# A nanobody at the strand edge of a UPF0250 protein

The starting design is a nanobody that lays its CDR3 loop along a strand of its target, UPF0250 protein S7S_13685 from Alcanivoracaceae. All structures and binding effects here are computed predictions, not measurements.

Target sequence: MTINEHLWEFPHAMTLKVMGATDSPIHDVVVAVLTEHAPEFDPDSDVHVTPSSKGNFVSVNAKVVMQHREQVEAIYAALNASPHVKVVF

Starting nanobody: QVQLVESGGGLVQAGGSLRLSCAASRYTSSSYGAAWFRRAPGKEREFVAAISGNGEFAYYADSVKGRFTISRDHAKNTVSLQMNSLRPEDTAVYYCAIIESLILSYGAGMYPYWGQGTRVTVSA

A model of the two together, with the target as the first chain:
């Protein structure tokens, strides 16, 4: 997957919202991806989990500061490849 | 090659409603994310709403929450934006965008496929 770097300004602070099934390992998946690809990411302070209104899904909400194009592409590729990820926002 | 065509734009008085539609052609996958962005005169393109490939998850900019509803019709391969309680600040060209993945984003740069846009003007 390739982003249009000209439409991005780096560094870019954002919150990723990653949806997975309740009781799936989705929190651990997100933490592992961000720990690998975002050196300033702190799982103790940068992530929180909220249930969906119906309770069937959880949202893992992760704050990340994207430093460059290749990092963004790597993070999204890893999340998109996981069988536990239903949508990344 | 994917083609997106927006329709439904026009002139409407404040408080009124419009329904935008985006038809995707030459697209055989049912697993695509879709979004609406808008560009007001003199401003940068901004995120409006996004919907997941199966329609289960929808996301909205704070400025349109409660007024706009994104939806999709898989049989017609269309994505719609119902815009209610319109305000003059909603005046913009509205663009449909899609991506073949689980990825949705506030950032326009994540979307490889775009429509030409449909103009919405909201008069005071």
């Amino acid at each position: 997957m390739t982003i249009n770097e000209h439409l991005w300004e780096f560094p870019h602070a954002m919150t990723l919202k990653v949806m997975g099934a309740t009781d799936s390992p989705i929190h651990d998946v997100v933490v592992a991806v961000l720990t690998e690809h975002a050196p300033e990411f702190d799982p103790d302070s940068d992530v929180h989990v909220t249930p969906s209104s119906k309770g069937n899904f959880v949202s893992v909400n992760a704050k990340v500061v994207m430093q460059h194009r290749e990092q963004v592409e790597a993070i999204y590729a890893a999340l998109n490849a996981s069988p536990h990820v239903k949508v990344v926002f | 090659q994917v083609q997106l065509v927006e329709s439904g734009g026009g002139l409407v008085q404040a408080g009124g409603s419009l329904r935008l539609s985006c038809a995707a052609s030459r697209y055989t996958s049912s697993s695509y994310g879709a979004a609406w962005f808008r560009r007001a005169p003199g401003k940068e393109r901004e995120f409006v709403a996004a919907i997941s490939g199966n329609g289960e998850f929808a996301y909205y900019a704070d400025s349109v929450k409660g007024r706009f509803t994104i939806s999709r019709d898989h049989a017609k391969n269309t994505v719609s934006l119902q815009m209610n309680s319109l305000r003059p600040e909603d005046t913009a060209v509205y663009y449909c965008a899609i991506i073949e993945s689980l990825i949705l984003s506030y950032g326009a740069g994540m979307y490889p496929y775009w429509g030409q846009g449909t103009r919405v003007t909201v008069s005071a």

Numbering runs sequentially along each chain, without an antibody scheme. The binder's Leu102 and Leu104 form backbone hydrogen bonds with target Val88, and its Gly109 does the same with target Asn4. In CDR2, the binder's Phe57 rests against target Met19, Lys86, Val87 and a phenylalanine that is also numbered 57. The binder's Phe47 and Tyr59 meet target Phe89.

Each variant is compared with the baseline, the best design so far.

## The far end of CDR3

Binder Met110 lies against target Met1, Ile3, Trp8 and Tyr76. Would p.Met110Tyr make the binder better? Probably, yes: predicted binding improves, and this becomes the baseline. The tyrosine keeps only Tyr76 as a close partner, while binder Tyr106 gains packing and a hydrogen bond with target His12. The benefit may therefore be indirect.

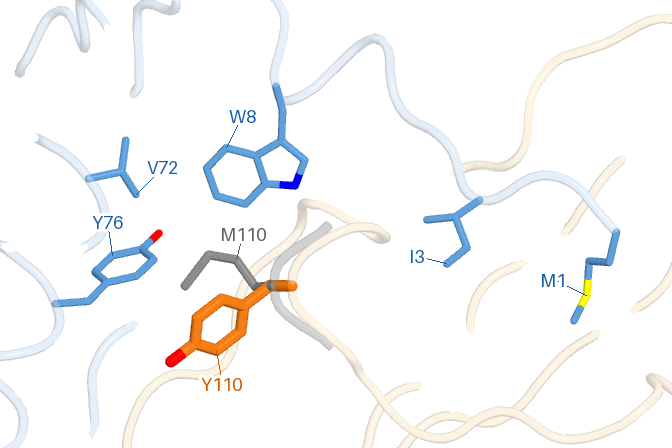
The p.Met110Tyr site, with the old side chain gray, the new one orange, and target residues including Met1, Trp8 and Tyr76 blue. In every panel, a dashed line is a polar contact in that particular model; some don't hold up in repeat predictions, and the text doesn't count them.

Binder Gly109 brushes target Ile3, Asn4 and Trp8. Is p.Gly109Leu affinity-enhancing, affinity-reducing or affinity-neutral? Affinity-reducing, by prediction, so glycine stays. The variant has no reliable pose, but the loop may need glycine's small size or backbone freedom.

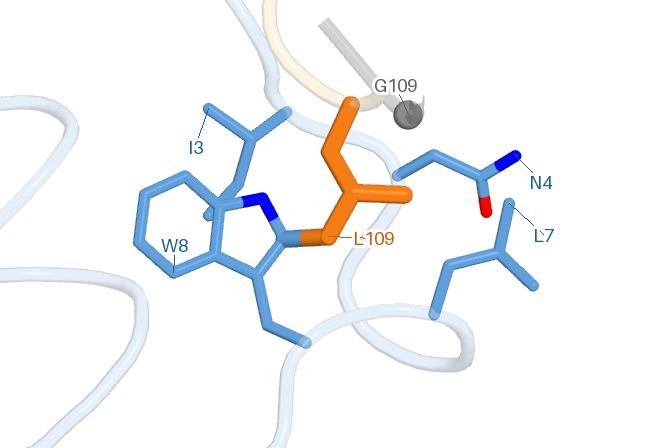
The p.Gly109Leu site beside target Ile3, Asn4, Leu7 and Trp8.

Binder Tyr106 hydrogen-bonds to target His12 and touches Met14 and Phe89. Is it true that p.Tyr106Val changes binding very little? No; modelled binding deteriorates, and the variant is dropped. Its placement is uncertain, though valine has neither the ring's reach nor its hydroxyl.

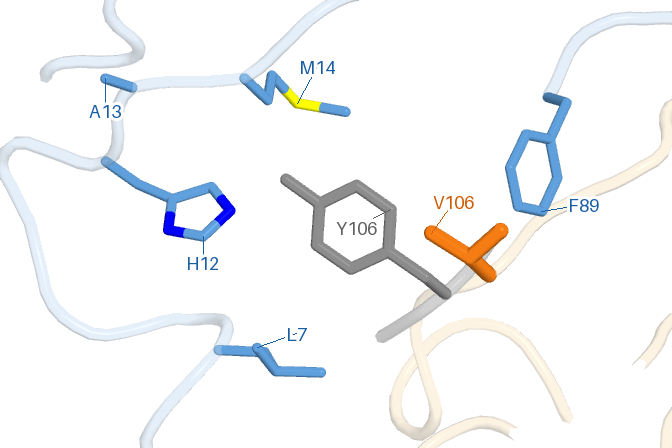
The p.Tyr106Val variant laid onto the baseline's pose, near target His12, Met14 and Phe89.

## The CDR2 face

Binder Phe57 contacts target Met19, Phe57, Lys86 and Val87, while binder Tyr59 contacts Val87 and Phe89. Does p.Phe57Tyr + p.Tyr59Phe gain or lose affinity? It loses a great deal of predicted affinity and is set aside, with no dependable pose. One ring gains a hydroxyl as the other loses one, so neither can be blamed alone.

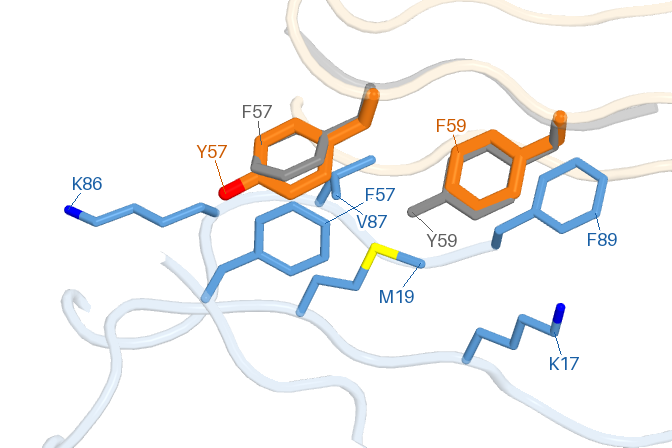
The p.Phe57Tyr + p.Tyr59Phe sites with target Met19, Phe57, Val87 and Phe89.

Binder Ser52 sits against target Val87. Would p.Ser52Arg improve the binder? Probably not; the prediction is far worse, and serine stays. No trustworthy pose emerges, but a long, charged side chain plausibly fits badly against a valine.

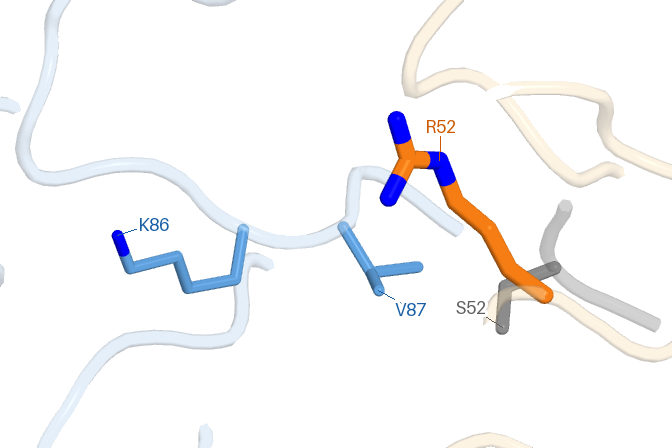
The p.Ser52Arg site next to target Lys86 and Val87.

Binder Phe57 covers the patch around target Met19 and Val87, while Ala108, over in CDR3, grazes target Leu7. How should p.Phe57Ile + p.Ala108Asn be categorised? As strongly affinity-reducing in the prediction, so neither substitution is kept. The pose is unresolved, and this pair cannot separate the two effects.

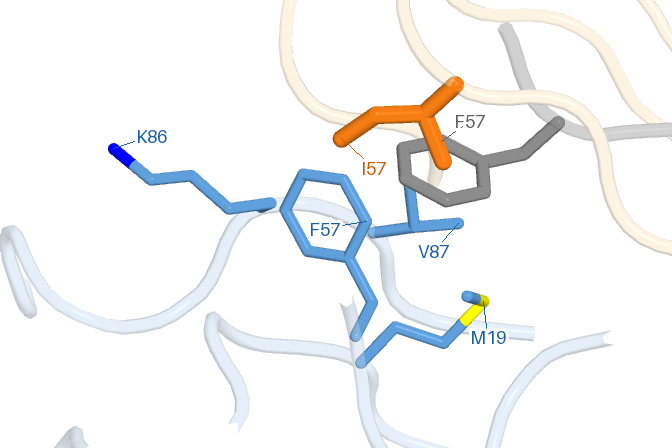
The p.Phe57Ile half of the pair, with target Met19, Phe57, Lys86 and Val87.

Methionine offers that same patch a flexible, nonpolar chain in place of a ring. Is it true that p.Phe57Met makes little difference? No; computed binding deteriorates sharply, and the baseline stands. The contacts cannot be assigned with confidence, but hydrophobicity alone seems insufficient.

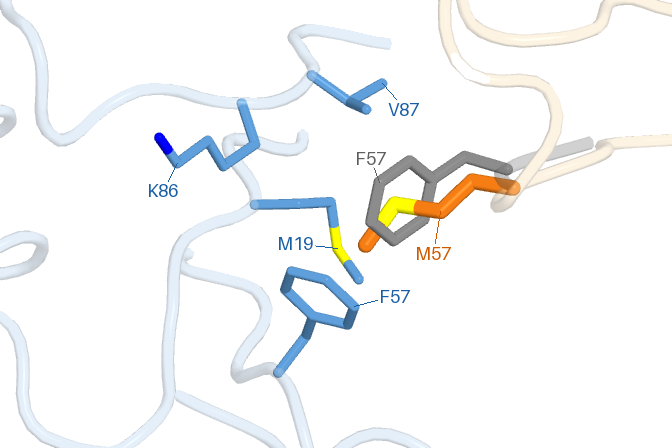
The p.Phe57Met site facing target Met19, Phe57, Lys86 and Val87.

Leucine puts a branched side chain where the ring meets target Met19 and Phe57. Does p.Phe57Leu gain or lose affinity? It is predicted to lose heavily, so phenylalanine stays. There is again no reliable pose; the patch may need a broad, flat aromatic face.

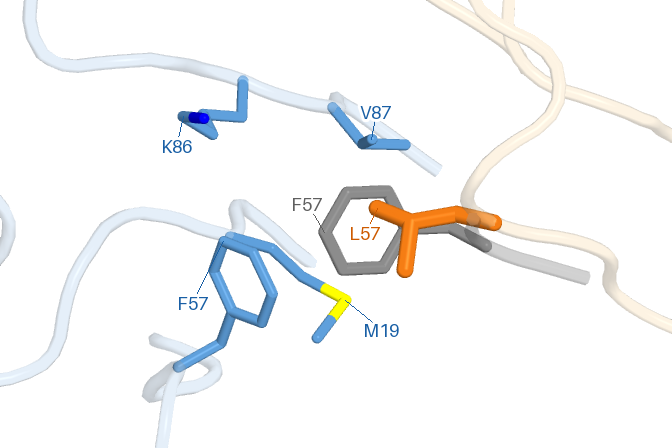
The p.Phe57Leu site facing target Met19, Phe57, Lys86 and Val87.

## The flanks of the paired strand

Binder Tyr110 leans on Tyr76 in a target helix. Would p.Tyr110Val make the binder better? Probably, yes: the predicted gain is large, and this is the new baseline. Valine still touches Tyr76, while binder Tyr106 loses its contacts with target His12 and Met14. The contacts do not explain the gain, though a compact residue may let the loop settle more easily.

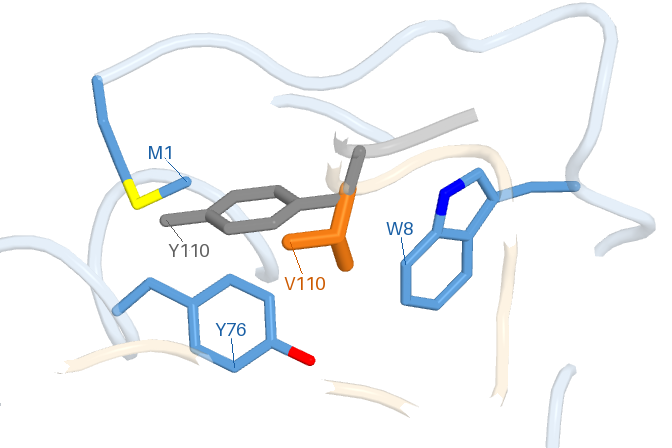
The p.Tyr110Val site among target Met1, Trp8 and Tyr76.

In this baseline, binder Phe57 still meets target Met19, Phe57, Lys86 and Val87. Is p.Phe57Ile alone enhancing, reducing or neutral for affinity? It strongly reduces predicted affinity and is discarded. Isoleucine holds only Met19 and Val87, and binder Glu56 also loses touch with target Phe57. This suggests that contact between the two phenylalanine rings matters.

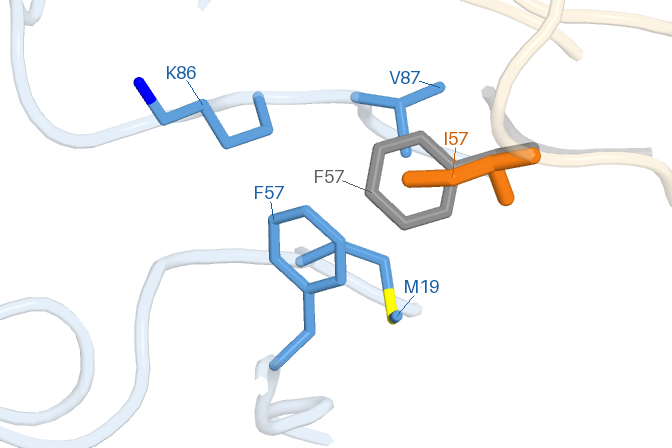
The single p.Phe57Ile substitution, with target Met19, Phe57, Lys86 and Val87.

Binder Ala108 only skims target Leu7. Is it true that p.Ala108Pro leaves binding much the same? No; predicted binding improves, and proline joins the baseline. It touches Leu7 just as lightly, but binder Tyr106 regains its hydrogen bond to target His12. Proline restricts the backbone and may hold the loop in a useful shape.

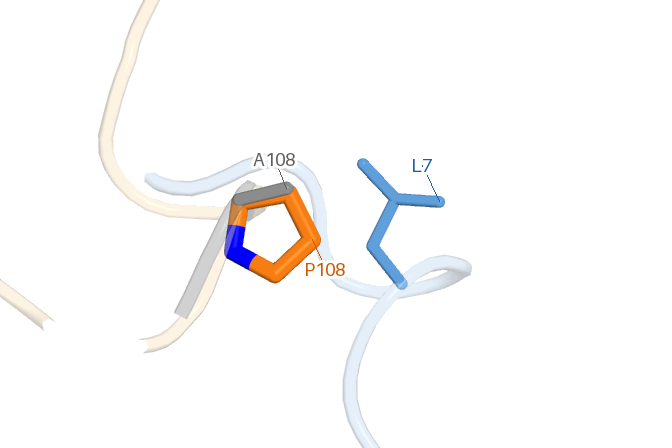
The p.Ala108Pro site beside target Leu7.

## The CDR3 strand and the target helix

Binder Leu104 rests on target Val87 and pairs its backbone with Val88. Does p.Leu104Tyr gain or lose affinity? It loses a lot in the prediction and is not kept. With no credible pose, crowding of the paired strands by the larger ring is only a possible cause.

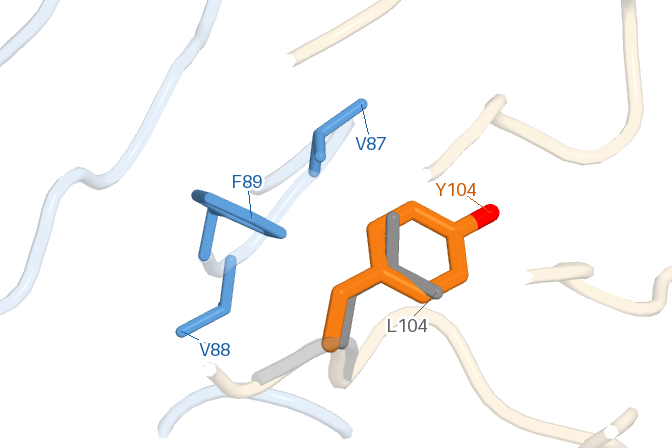
The p.Leu104Tyr site along target Val87, Val88 and Phe89.

Binder Val110 touches target Tyr76. With Pro108 in place, would p.Val110Tyr help? Probably not; modelled binding looks far worse, and valine stays. Tyrosine reaches target Met1 and Ile3 as well as Tyr76, while binder Ile103 loses Met1. The ring may compete with Ile103 for space, and its extra contacts bring no net benefit.

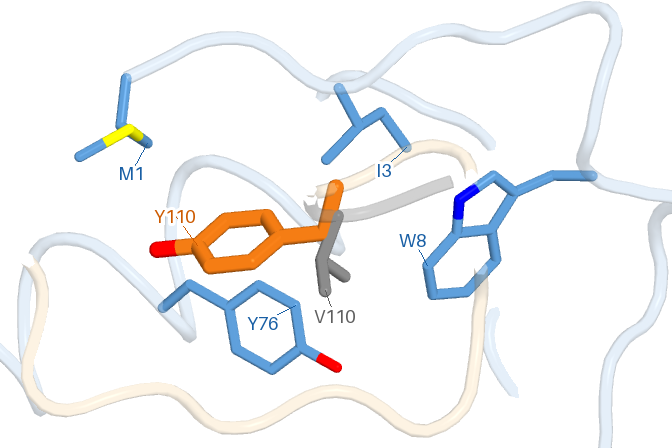
The p.Val110Tyr site among target Met1, Ile3, Trp8 and Tyr76.

Binder Ile103 nestles among target Met1, Tyr76, Asn80 and Val88. Which category fits p.Ile103Trp? Affinity-reducing, by a large predicted margin, so isoleucine remains. Tryptophan reaches target Leu16 and Val72 but gives up Asn80. Binder Val110 also loses target Tyr76, and binder Tyr106 its bond to His12, suggesting that the bulky ring displaces the rest of the loop.

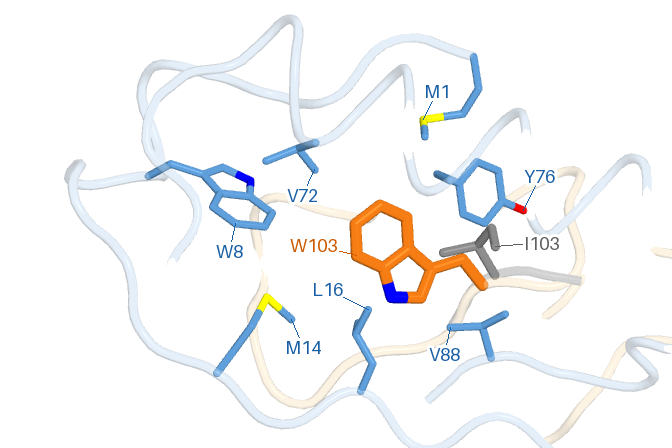
The p.Ile103Trp site with target Met1, Leu16, Val72, Tyr76 and Val88.

Binder Leu102 lies against target Asn80 and Val85, and its backbone hydrogen-bonds to Asn80 and Val88. Is it true that p.Leu102Ser hardly matters? No; computed binding deteriorates, and leucine is retained. Serine keeps those bonds and adds another to Asn80, but the packing disappears, as does the bond from binder Tyr106 to target His12. The added hydrogen bond apparently cannot make up for these losses.

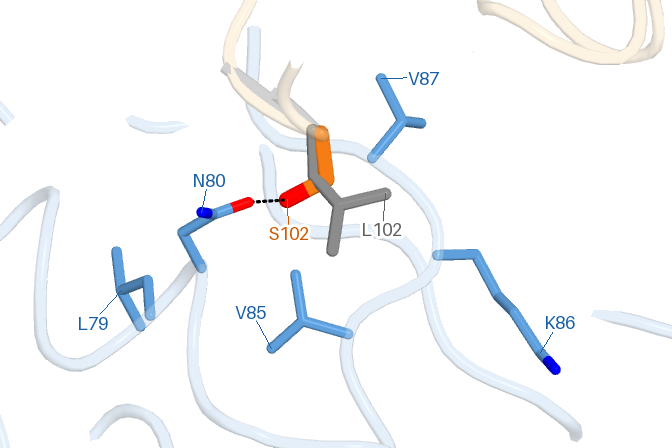
The p.Leu102Ser site near target Leu79, Asn80 and Val85.

## Around target His12 and Phe89

Binder Leu104 contacts target Val87 and Val88, while binder Gly107 has no consistent partner. Does p.Leu104Ile + p.Gly107Arg gain or lose affinity? It gains predicted affinity, and both substitutions enter the baseline. Ile104 preserves leucine's contacts. Arg107 hydrogen-bonds to the backbone of target Leu7 and lies against Trp8 and His12. Binder Tyr106 adds target Met14 and Phe89, and binder Pro108 settles onto Leu7. Arginine's reach is a tempting explanation, but neither substitution is tested alone.

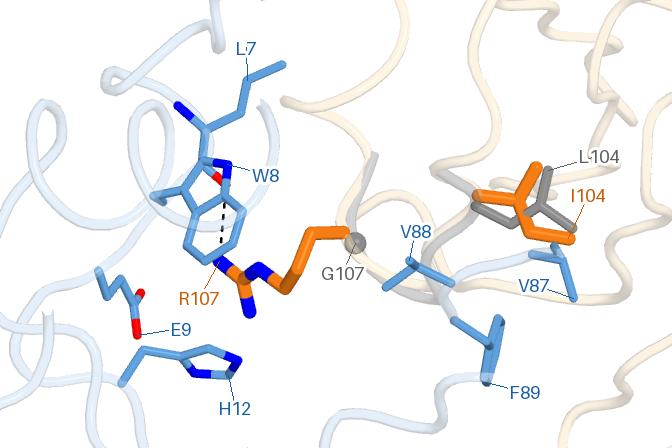
The p.Leu104Ile + p.Gly107Arg sites with target Leu7, Trp8, His12, Val87 and Val88.

Binder Ala50, in CDR2, just reaches target Phe89. Would p.Ala50Val make the binder better? Probably not; it is predicted to be far worse, so alanine stays. Valine and binder Ile104 now both press on Phe89. Other contacts appear too, but binder Ser52 loses target Val87, Leu102 loses target Val85, and Tyr106 loses its bond to target His12. The added bulk may shift the whole interface.

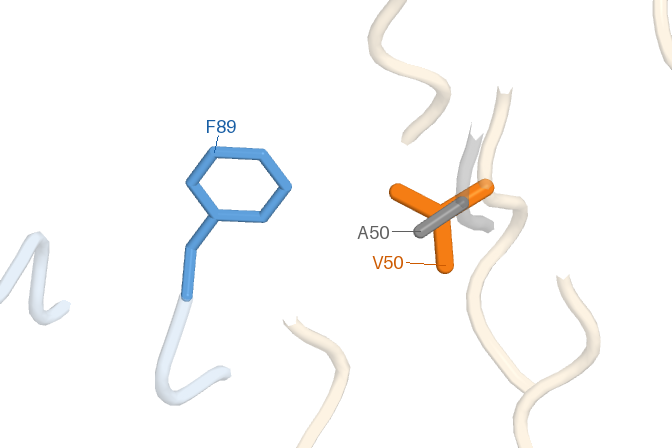
The p.Ala50Val site beside target Phe89.

Binder Tyr106 spans target His12, Met14 and Phe89, with a hydrogen bond to the histidine. Is p.Tyr106Lys enhancing, reducing or neutral? It reduces predicted affinity and is dropped. Lysine keeps only Phe89, and binder Pro108 loosens from target Leu7, as does Ile103 from target Asn80. Length alone seems a poor replacement for a ring with a hydroxyl.

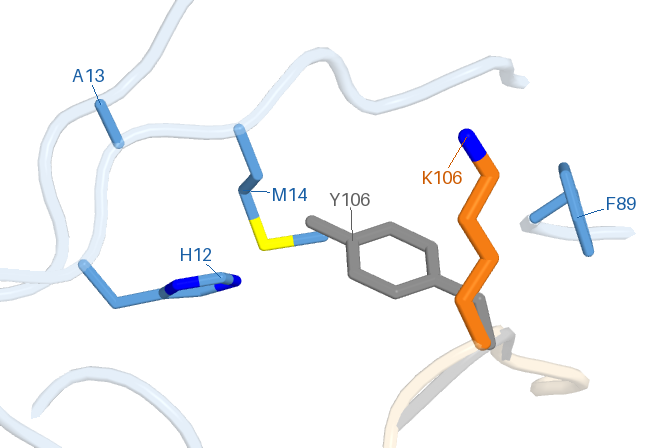
The p.Tyr106Lys site with target His12, Met14 and Phe89.

## What the target wants

The best design carries p.Leu104Ile + p.Gly107Arg + p.Ala108Pro + p.Met110Val. Its predicted binding is far better than the starting design's, and its interface is modelled with confidence.

Final nanobody: QVQLVESGGGLVQAGGSLRLSCAASRYTSSSYGAAWFRRAPGKEREFVAAISGNGEFAYYADSVKGRFTISRDHAKNTVSLQMNSLRPEDTAVYYCAIIESLIISYRPGVYPYWGQGTRVTVSA

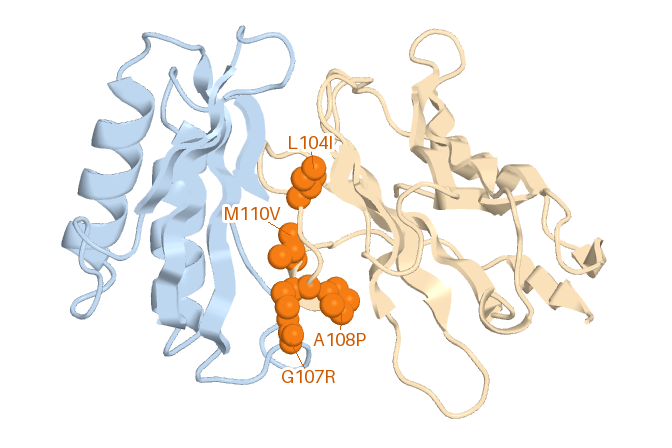
The final complex, with the target pale blue, the binder pale orange, and side chains that differ from the start as orange spheres.

The predictions favor a CDR3 that pairs its backbone with target Val88 and carries medium-sized aliphatic side chains: leucine at binder position 102, isoleucine at 103, and isoleucine or leucine at 104. Large aromatics at 103 or 104 fare badly, and serine at 102 also costs predicted affinity.

Further along the loop, they favor Tyr106 against target His12, Met14 and Phe89, followed by proline at 108 and glycine at 109. Arg107, tested only alongside Ile104, extends the interface to target Leu7 and Trp8. At binder position 110, valine does best, although tyrosine beats methionine, so size alone is not the rule.

In CDR2, the predictions favor keeping Phe57 on the patch around target Met19, where methionine, leucine and isoleucine all fall far short. Binder Phe47 and Tyr59 remain against target Phe89, though neither is tested alone. Ala50 and Ser52 appear best left small, since the larger residue tried at each brings a steep loss in predicted binding.